The starting design is a 78-residue minibinder that rests its second and third helices against a RidA family protein from Actinomycetes. All structures and binding outcomes described here come from computation, not from measurement.

Target sequence: MVSTSHNPADTQPPAPGFAHATSATGSRIIHISGQVGTDASGRVVAGGLAAQTTQALLNLGRALEAAGGKAADLVSVRFYVVDWDPSKFEALGAAGAAARVHYEFPETAVTLVGVAALFTPEHLIEIEGVAVAD

Starting binder sequence: GYDFSGYKNADKLLQALSEKKNDENFVLALPMRAREKMAEIYGEKEADEYVYVLFLAANGTATEEDREKLQEVAEALQ

From binder helix 2, V27 meets target G47, L28 and M32 cover target A91, and R35 lies against target A97. From helix 3, V51, Y52 and F55 sit on an alanine-rich helical surface, while N59 reaches a target loop. Binder K45 and D48 form salt bridges with target E104 and R100, respectively. Each variant is made from the best design so far, called the parent, and a substitution is carried forward only if it improves on that parent.

Q: Binder T61 lies in a loop and has no steady contact with the target. What does T61→L do?

A: The variant is predicted to bind worse, and it cannot be placed reliably on the target. With no contact to lose at this position, the interface offers no clear explanation.

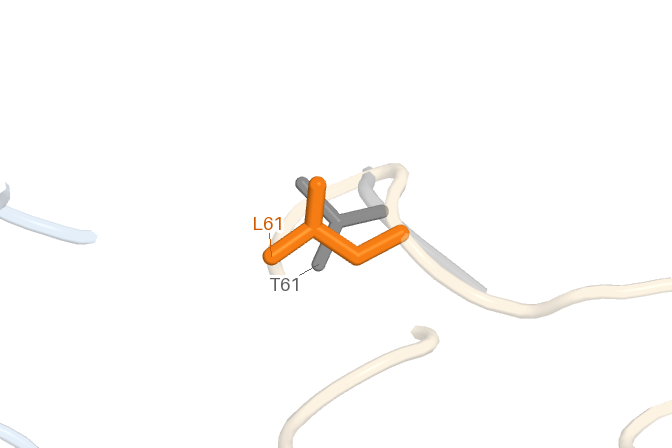
T61→L, with the old side chain gray and the new one orange; target residues, blue in the close-ups, are too distant to appear here. These views use one predicted model apiece and draw its polar contacts as dashes; some don't hold up in repeat predictions, and the text doesn't count them.

Q: Binder F55, in helix 3, rests against target A51, T54, Q55 and L58. How does F55→D fare?

A: Predicted affinity is far lower, and the binding arrangement becomes uncertain. Aspartate probably fails to cover this patch, and burying its charge would mean giving up favorable interactions with water.

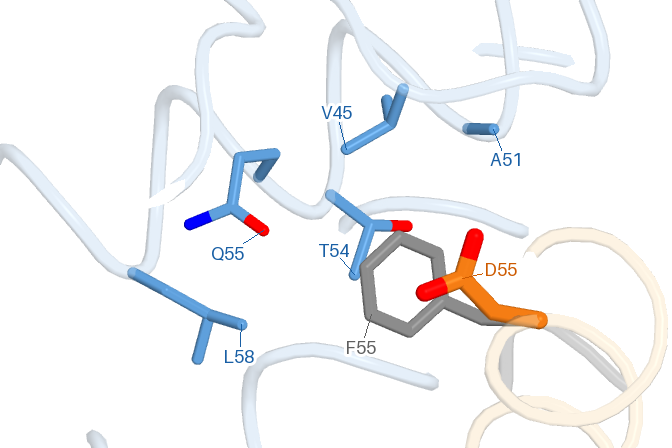
F55→D overlaid on the parent's pose, with target V45, A51, T54, Q55 and L58.

Q: One turn earlier, binder Y52 touches target A98, V101 and H102 and hydrogen-bonds to that histidine. What follows from Y52→T?

A: Computed binding goes down sharply, and no dependable pose emerges. Threonine has a hydroxyl too, but is likely too short to reach the histidine or replace the ring's surface.

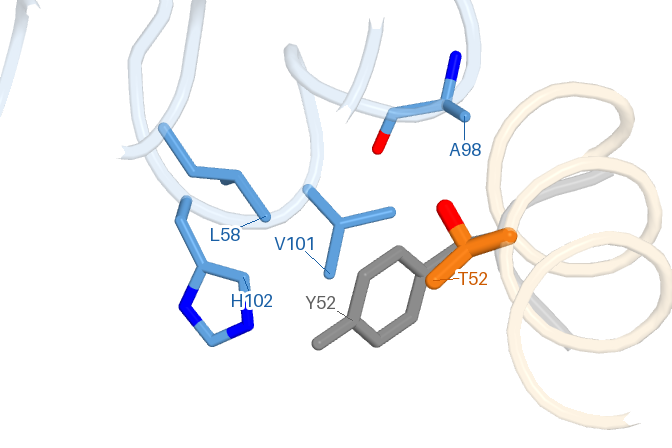
Y52→T overlaid on the parent's pose, with target L58, A98, V101 and H102.

Q: Binder D48, also in helix 3, touches target A97 and pairs with target R100. What about D48→T?

A: This substitution is expected to hurt, and it leaves the binder's placement in doubt. Threonine gives up the charge and brings a branched side chain that helices tend to disfavor, either of which may contribute.

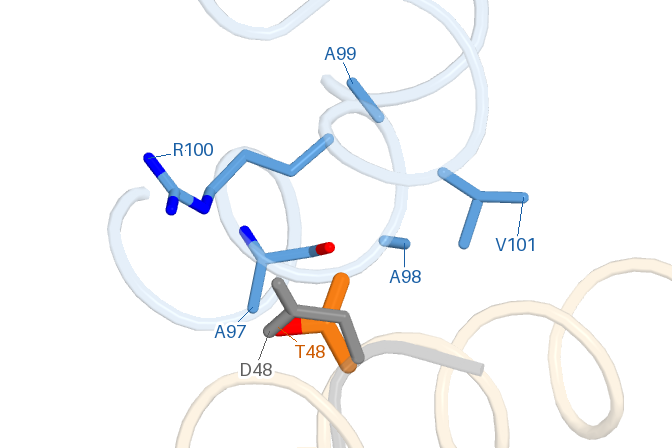
D48→T overlaid on the parent's pose, with target A97, A98, A99, R100 and V101.

Q: Binder N59, in helix 3, touches V45 in the target loop. N59→Q lengthens the side chain by a methylene group. What happens?

A: The variant is predicted to bind far better and becomes the parent. Q59 keeps the contact with target V45 and adds a hydrogen bond to the backbone of target A46, while binder R35 gains contact with target A94. The extra length probably brings the amide within reach of the loop's backbone.

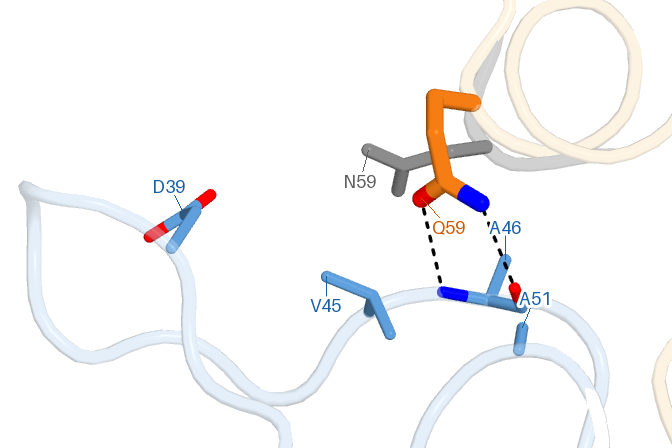
N59→Q beside target D39, V45, A46 and A51.

Q: F55→Y adds a hydroxyl to the binder ring that lies against target A51, T54, Q55 and L58. Which way does the prediction move?

A: Computed binding goes down a long way. Tyrosine still touches target A51 and T54 and hydrogen-bonds to target Q55, but no longer meets target L58. Accommodating the hydroxyl seems to cost more in nonpolar packing than the new bond returns.

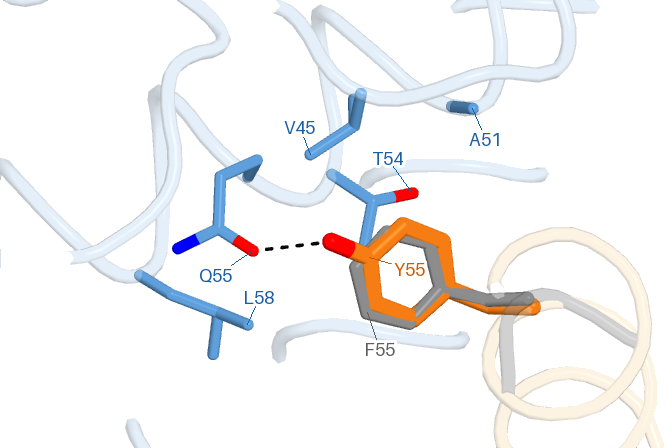
F55→Y among target V45, A51, T54, Q55 and L58.

Q: D48→Y puts an aromatic ring where the binder's aspartate meets target A97 and R100. How does it compare with the parent?

A: Its predicted affinity is much lower. Tyrosine lies against both residues and hydrogen-bonds to target R100, and binder R35 no longer sits near that arginine's like charge. These apparent gains presumably do not offset the added bulk and the lost salt bridge.

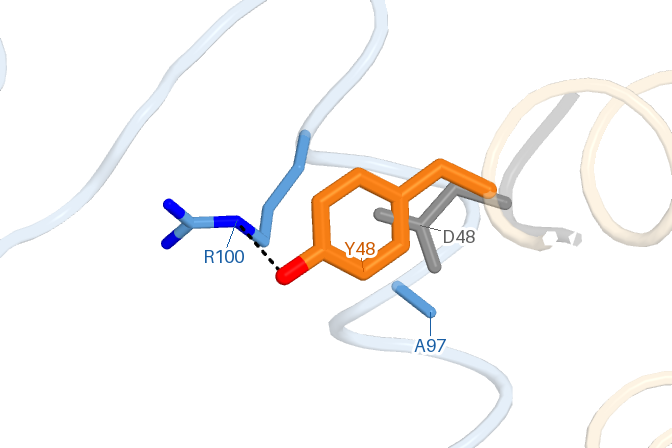
D48→Y beside target A97 and R100.

Q: D48→L offers the same target residues, A97 and R100, a purely nonpolar side chain. What is the result?

A: Leucine is expected to hurt greatly, and the complex has no trustworthy arrangement. It cannot pair with the arginine, and it may take up room the helix needs to approach the target.

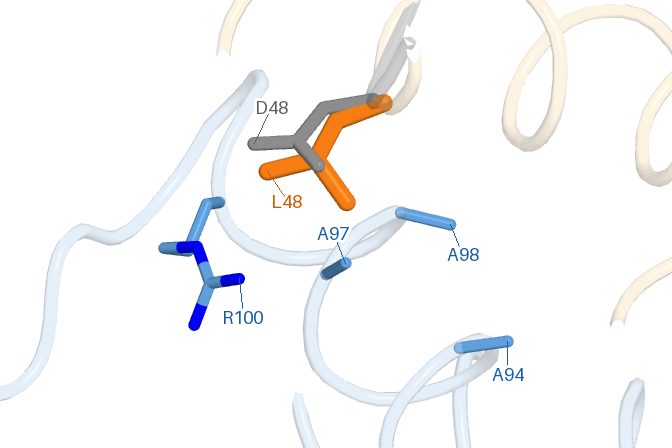
D48→L overlaid on the parent's pose, with target A94, A97, A98 and R100.

Q: Binder Q59 touches target V45 and bonds to the backbone of target A46. What does Q59→D bring?

A: The variant is predicted to bind far worse, with its position unresolved. Aspartate is shorter, charged and normally unable to donate a hydrogen bond, so it probably cannot reproduce glutamine's link to the loop.

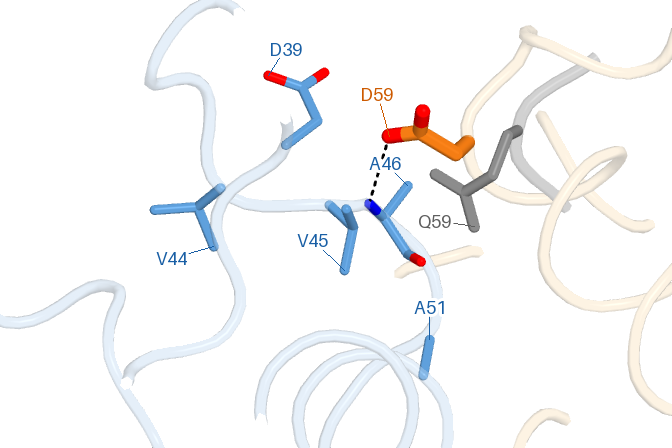
Q59→D near target D39, V44, V45, A46 and A51.

Q: Binder Y52 covers target A98, V101 and H102 and bonds to the histidine. Y52→F removes only its hydroxyl. What is the effect?

A: Predicted affinity is far lower. Phenylalanine touches the same residues, but the hydrogen bond to target H102 is gone, which suggests that this bond is an important part of tyrosine's contribution.

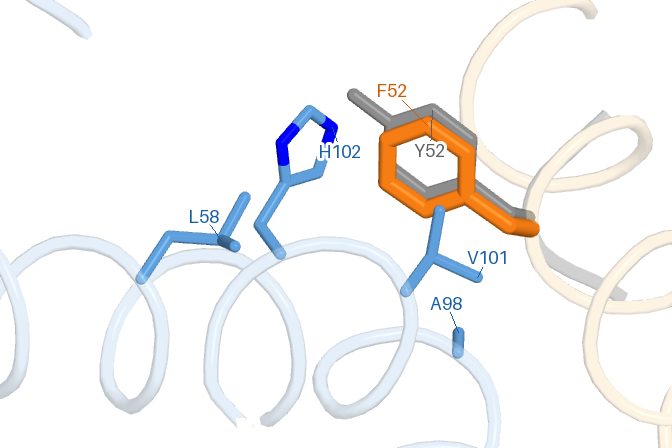
Y52→F with target L58, A98, V101 and H102.

Q: Q59→Y exchanges the binder amide at target V45 and A46 for a ring bearing a hydroxyl. How does that go?

A: Computed binding goes down steeply, and the binder finds no convincing placement. Tyrosine can form hydrogen bonds, but its rigid ring likely holds the polar group in an unsuitable spot for this backbone.

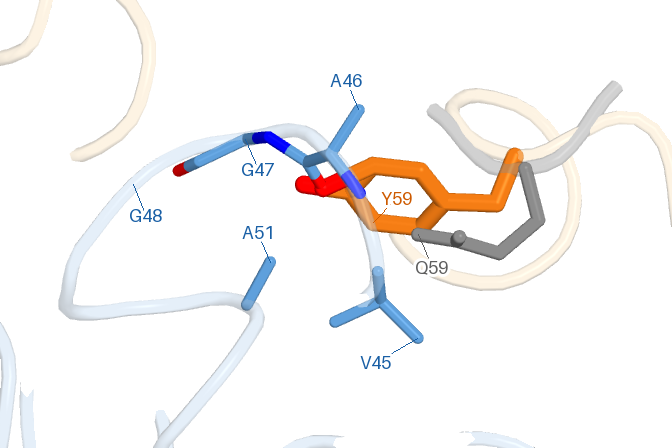
Q59→Y near target V45, A46, G47, G48 and A51.

Q: Y52→R replaces the binder ring on target A98, V101 and H102 with a long hydrogen-bond donor. Does it help or hurt?

A: It is expected to hurt badly, and the resulting pose is unreliable. A flexible, charged arginine probably cannot supply tyrosine's combination of flat packing surface and well-positioned hydroxyl.

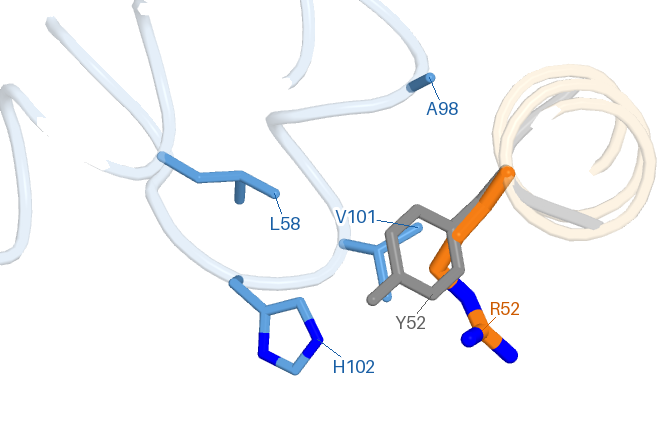
Y52→R overlaid on the parent's pose, with target L58, A98, V101 and H102.

Q: Suppose the binder glutamine at target V45 and A46 becomes a nonpolar ring, Q59→F. What then?

A: This variant is predicted to bind much worse, and where it sits is unclear. Phenylalanine might suit a neighboring valine, but its side chain cannot make the backbone hydrogen bond, a likely reason for the loss.

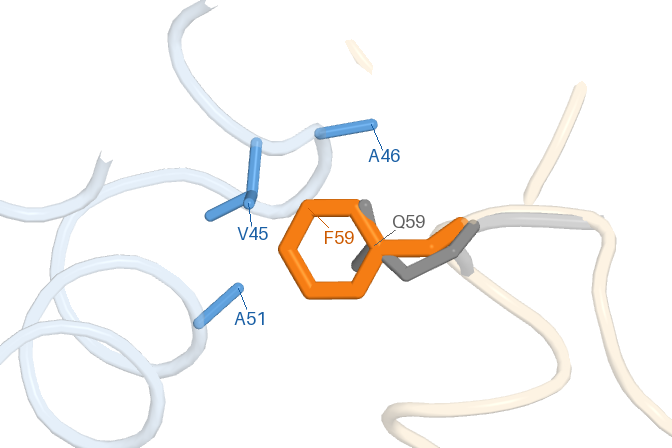
Q59→F overlaid on the parent's pose, with target V45, A46 and A51.

Q: In helix 2 of the current parent, L28 contacts target L49, K88 and A91. What comes of L28→F?

A: Predicted affinity ends up much lower. The ring keeps target L49 and A91 but loses target K88, while binder E49 picks up target V101. Leucine's shape may fit better, though these modest contact changes do not explain so large a drop.

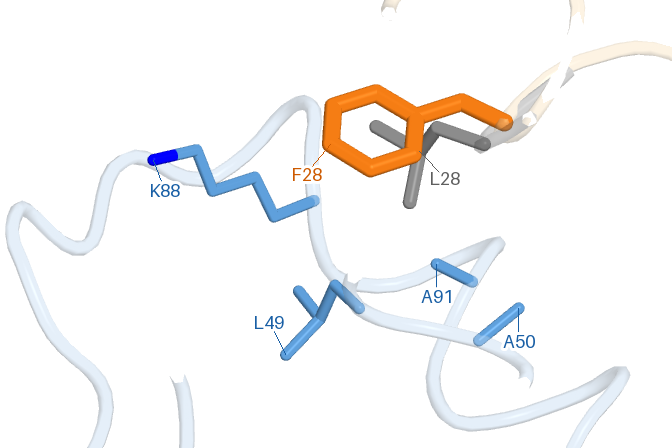
L28→F among target L49, A50, K88 and A91.

Q: D48→G removes the binder side chain that touches target A97 and forms the salt bridge with target R100. What does the prediction say?

A: Computed binding goes up greatly, and this variant, carrying G48 and Q59, becomes the parent. Glycine only grazes target A97, A98 and V101. Elsewhere, binder P31, R35 and V51 gain contacts with target A50, G93 and A94, respectively, while binder L28 loses target L49 and binder F55 loses target L58. Removing the side chain may let the helices settle into a better overall fit, enough to outweigh both the salt bridge and glycine's usual cost in a helix.

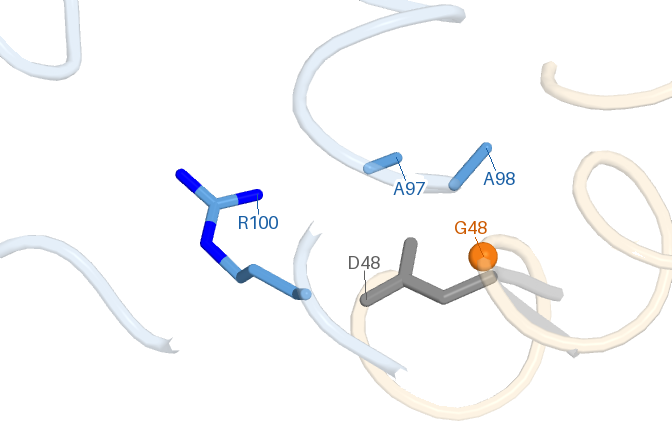
D48→G beside target A97, A98 and R100.

Q: Binder G48 makes only glancing contact with target A97, A98 and V101. What if G48→F presents a ring to these nonpolar residues?

A: The substitution is expected to hurt severely, and no well-defined complex results. The ring plausibly obstructs the helix's approach, in keeping with the losses for tyrosine and leucine here.

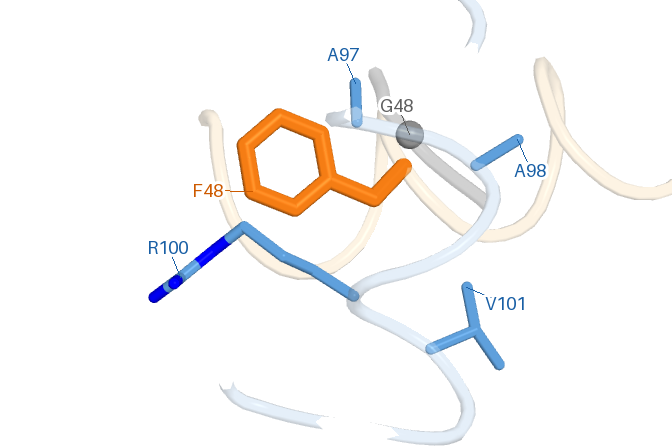
G48→F beside target A97, A98, R100 and V101.

Q: Binder Q59 now lies against both target V45 and A46, still bonding to the latter's backbone. How does Q59→L compare?

A: Predicted affinity is far lower, with the docking left uncertain. Leucine is close to glutamine in size, which points to the missing amide as the probable cause.

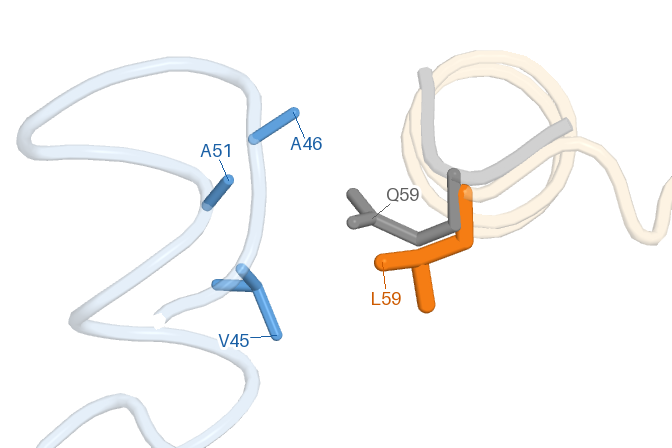
Q59→L overlaid on the parent's pose, with target V45, A46 and A51.

Q: And Q59→V, which gives the binder a smaller side chain facing target V45 and A46?

A: Valine is also predicted to bind far worse and yields no credible pose. It has neither glutamine's reach nor its polar tip, so the link to the loop is presumably lost.

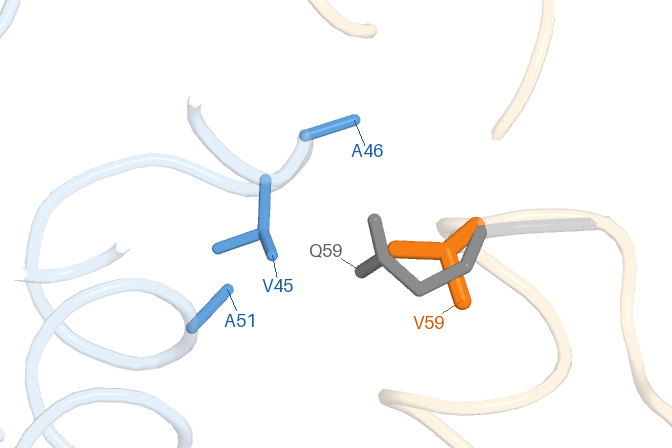
Q59→V overlaid on the parent's pose, with target V45, A46 and A51.

Q: Binder Y52 still touches target A98, V101 and H102 and bonds to the histidine. What does Y52→F do now that the parent carries G48?

A: Computed binding goes down, plainly though less steeply than before. The ring retains those neighbors and adds target T54, but again lacks the hydrogen bond. The added contact may partly compensate.

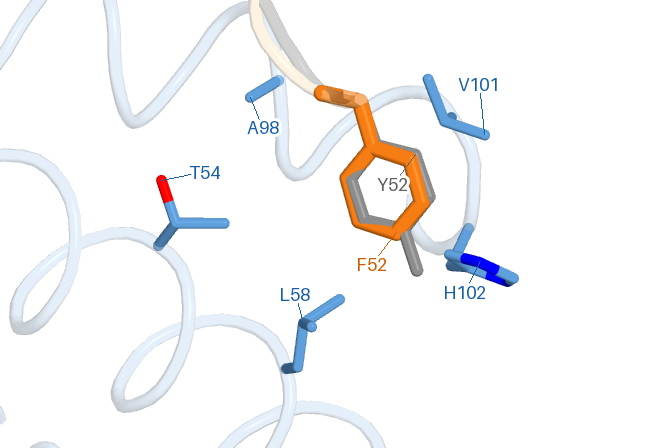
Y52→F with target T54, L58, A98, V101 and H102.

The best design overall combines N59→Q and D48→G. It is predicted to bind far better than the starting design, and its interface is modelled with confidence.

Final binder sequence: GYDFSGYKNADKLLQALSEKKNDENFVLALPMRAREKMAEIYGEKEAGEYVYVLFLAAQGTATEEDREKLQEVAEALQ

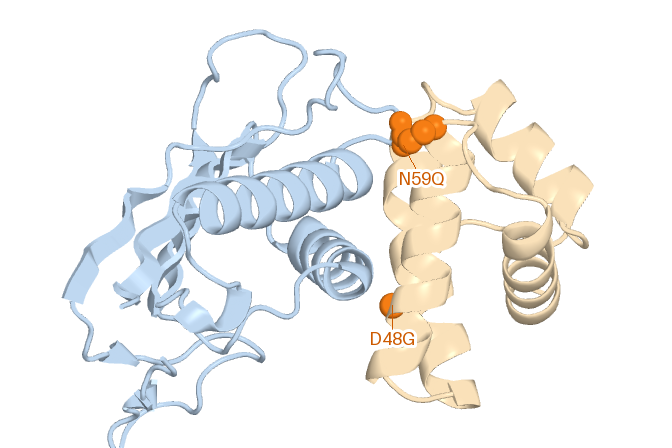
The whole final complex, with the target pale blue, the binder pale orange, and the substitutions D48→G and N59→Q marked by orange spheres.

Against this target, the predictions favor an interface carried by binder positions 52, 55 and 59 along helix 3. Position 52 wants tyrosine, whose ring covers target A98 and V101 and whose hydroxyl bonds to target H102. Position 55 wants phenylalanine against target A51, T54 and Q55, with neither a charge nor an added hydroxyl. Position 59 wants glutamine, apparently because its amide reaches the backbone of target A46; shorter, aliphatic and aromatic alternatives all fare worse.

At binder position 48, the predictions favor glycine even over a salt-bridging aspartate, and bulky or branched side chains are best avoided. Helix 2 supplies further contacts through binder V27, L28, P31, M32 and R35, although only position 28 is tested, and there leucine is preferred to phenylalanine. Overall, the predictions favor a close fit to the target's alanine-rich helices and well-placed hydrogen bonds over extra hydrophobic bulk.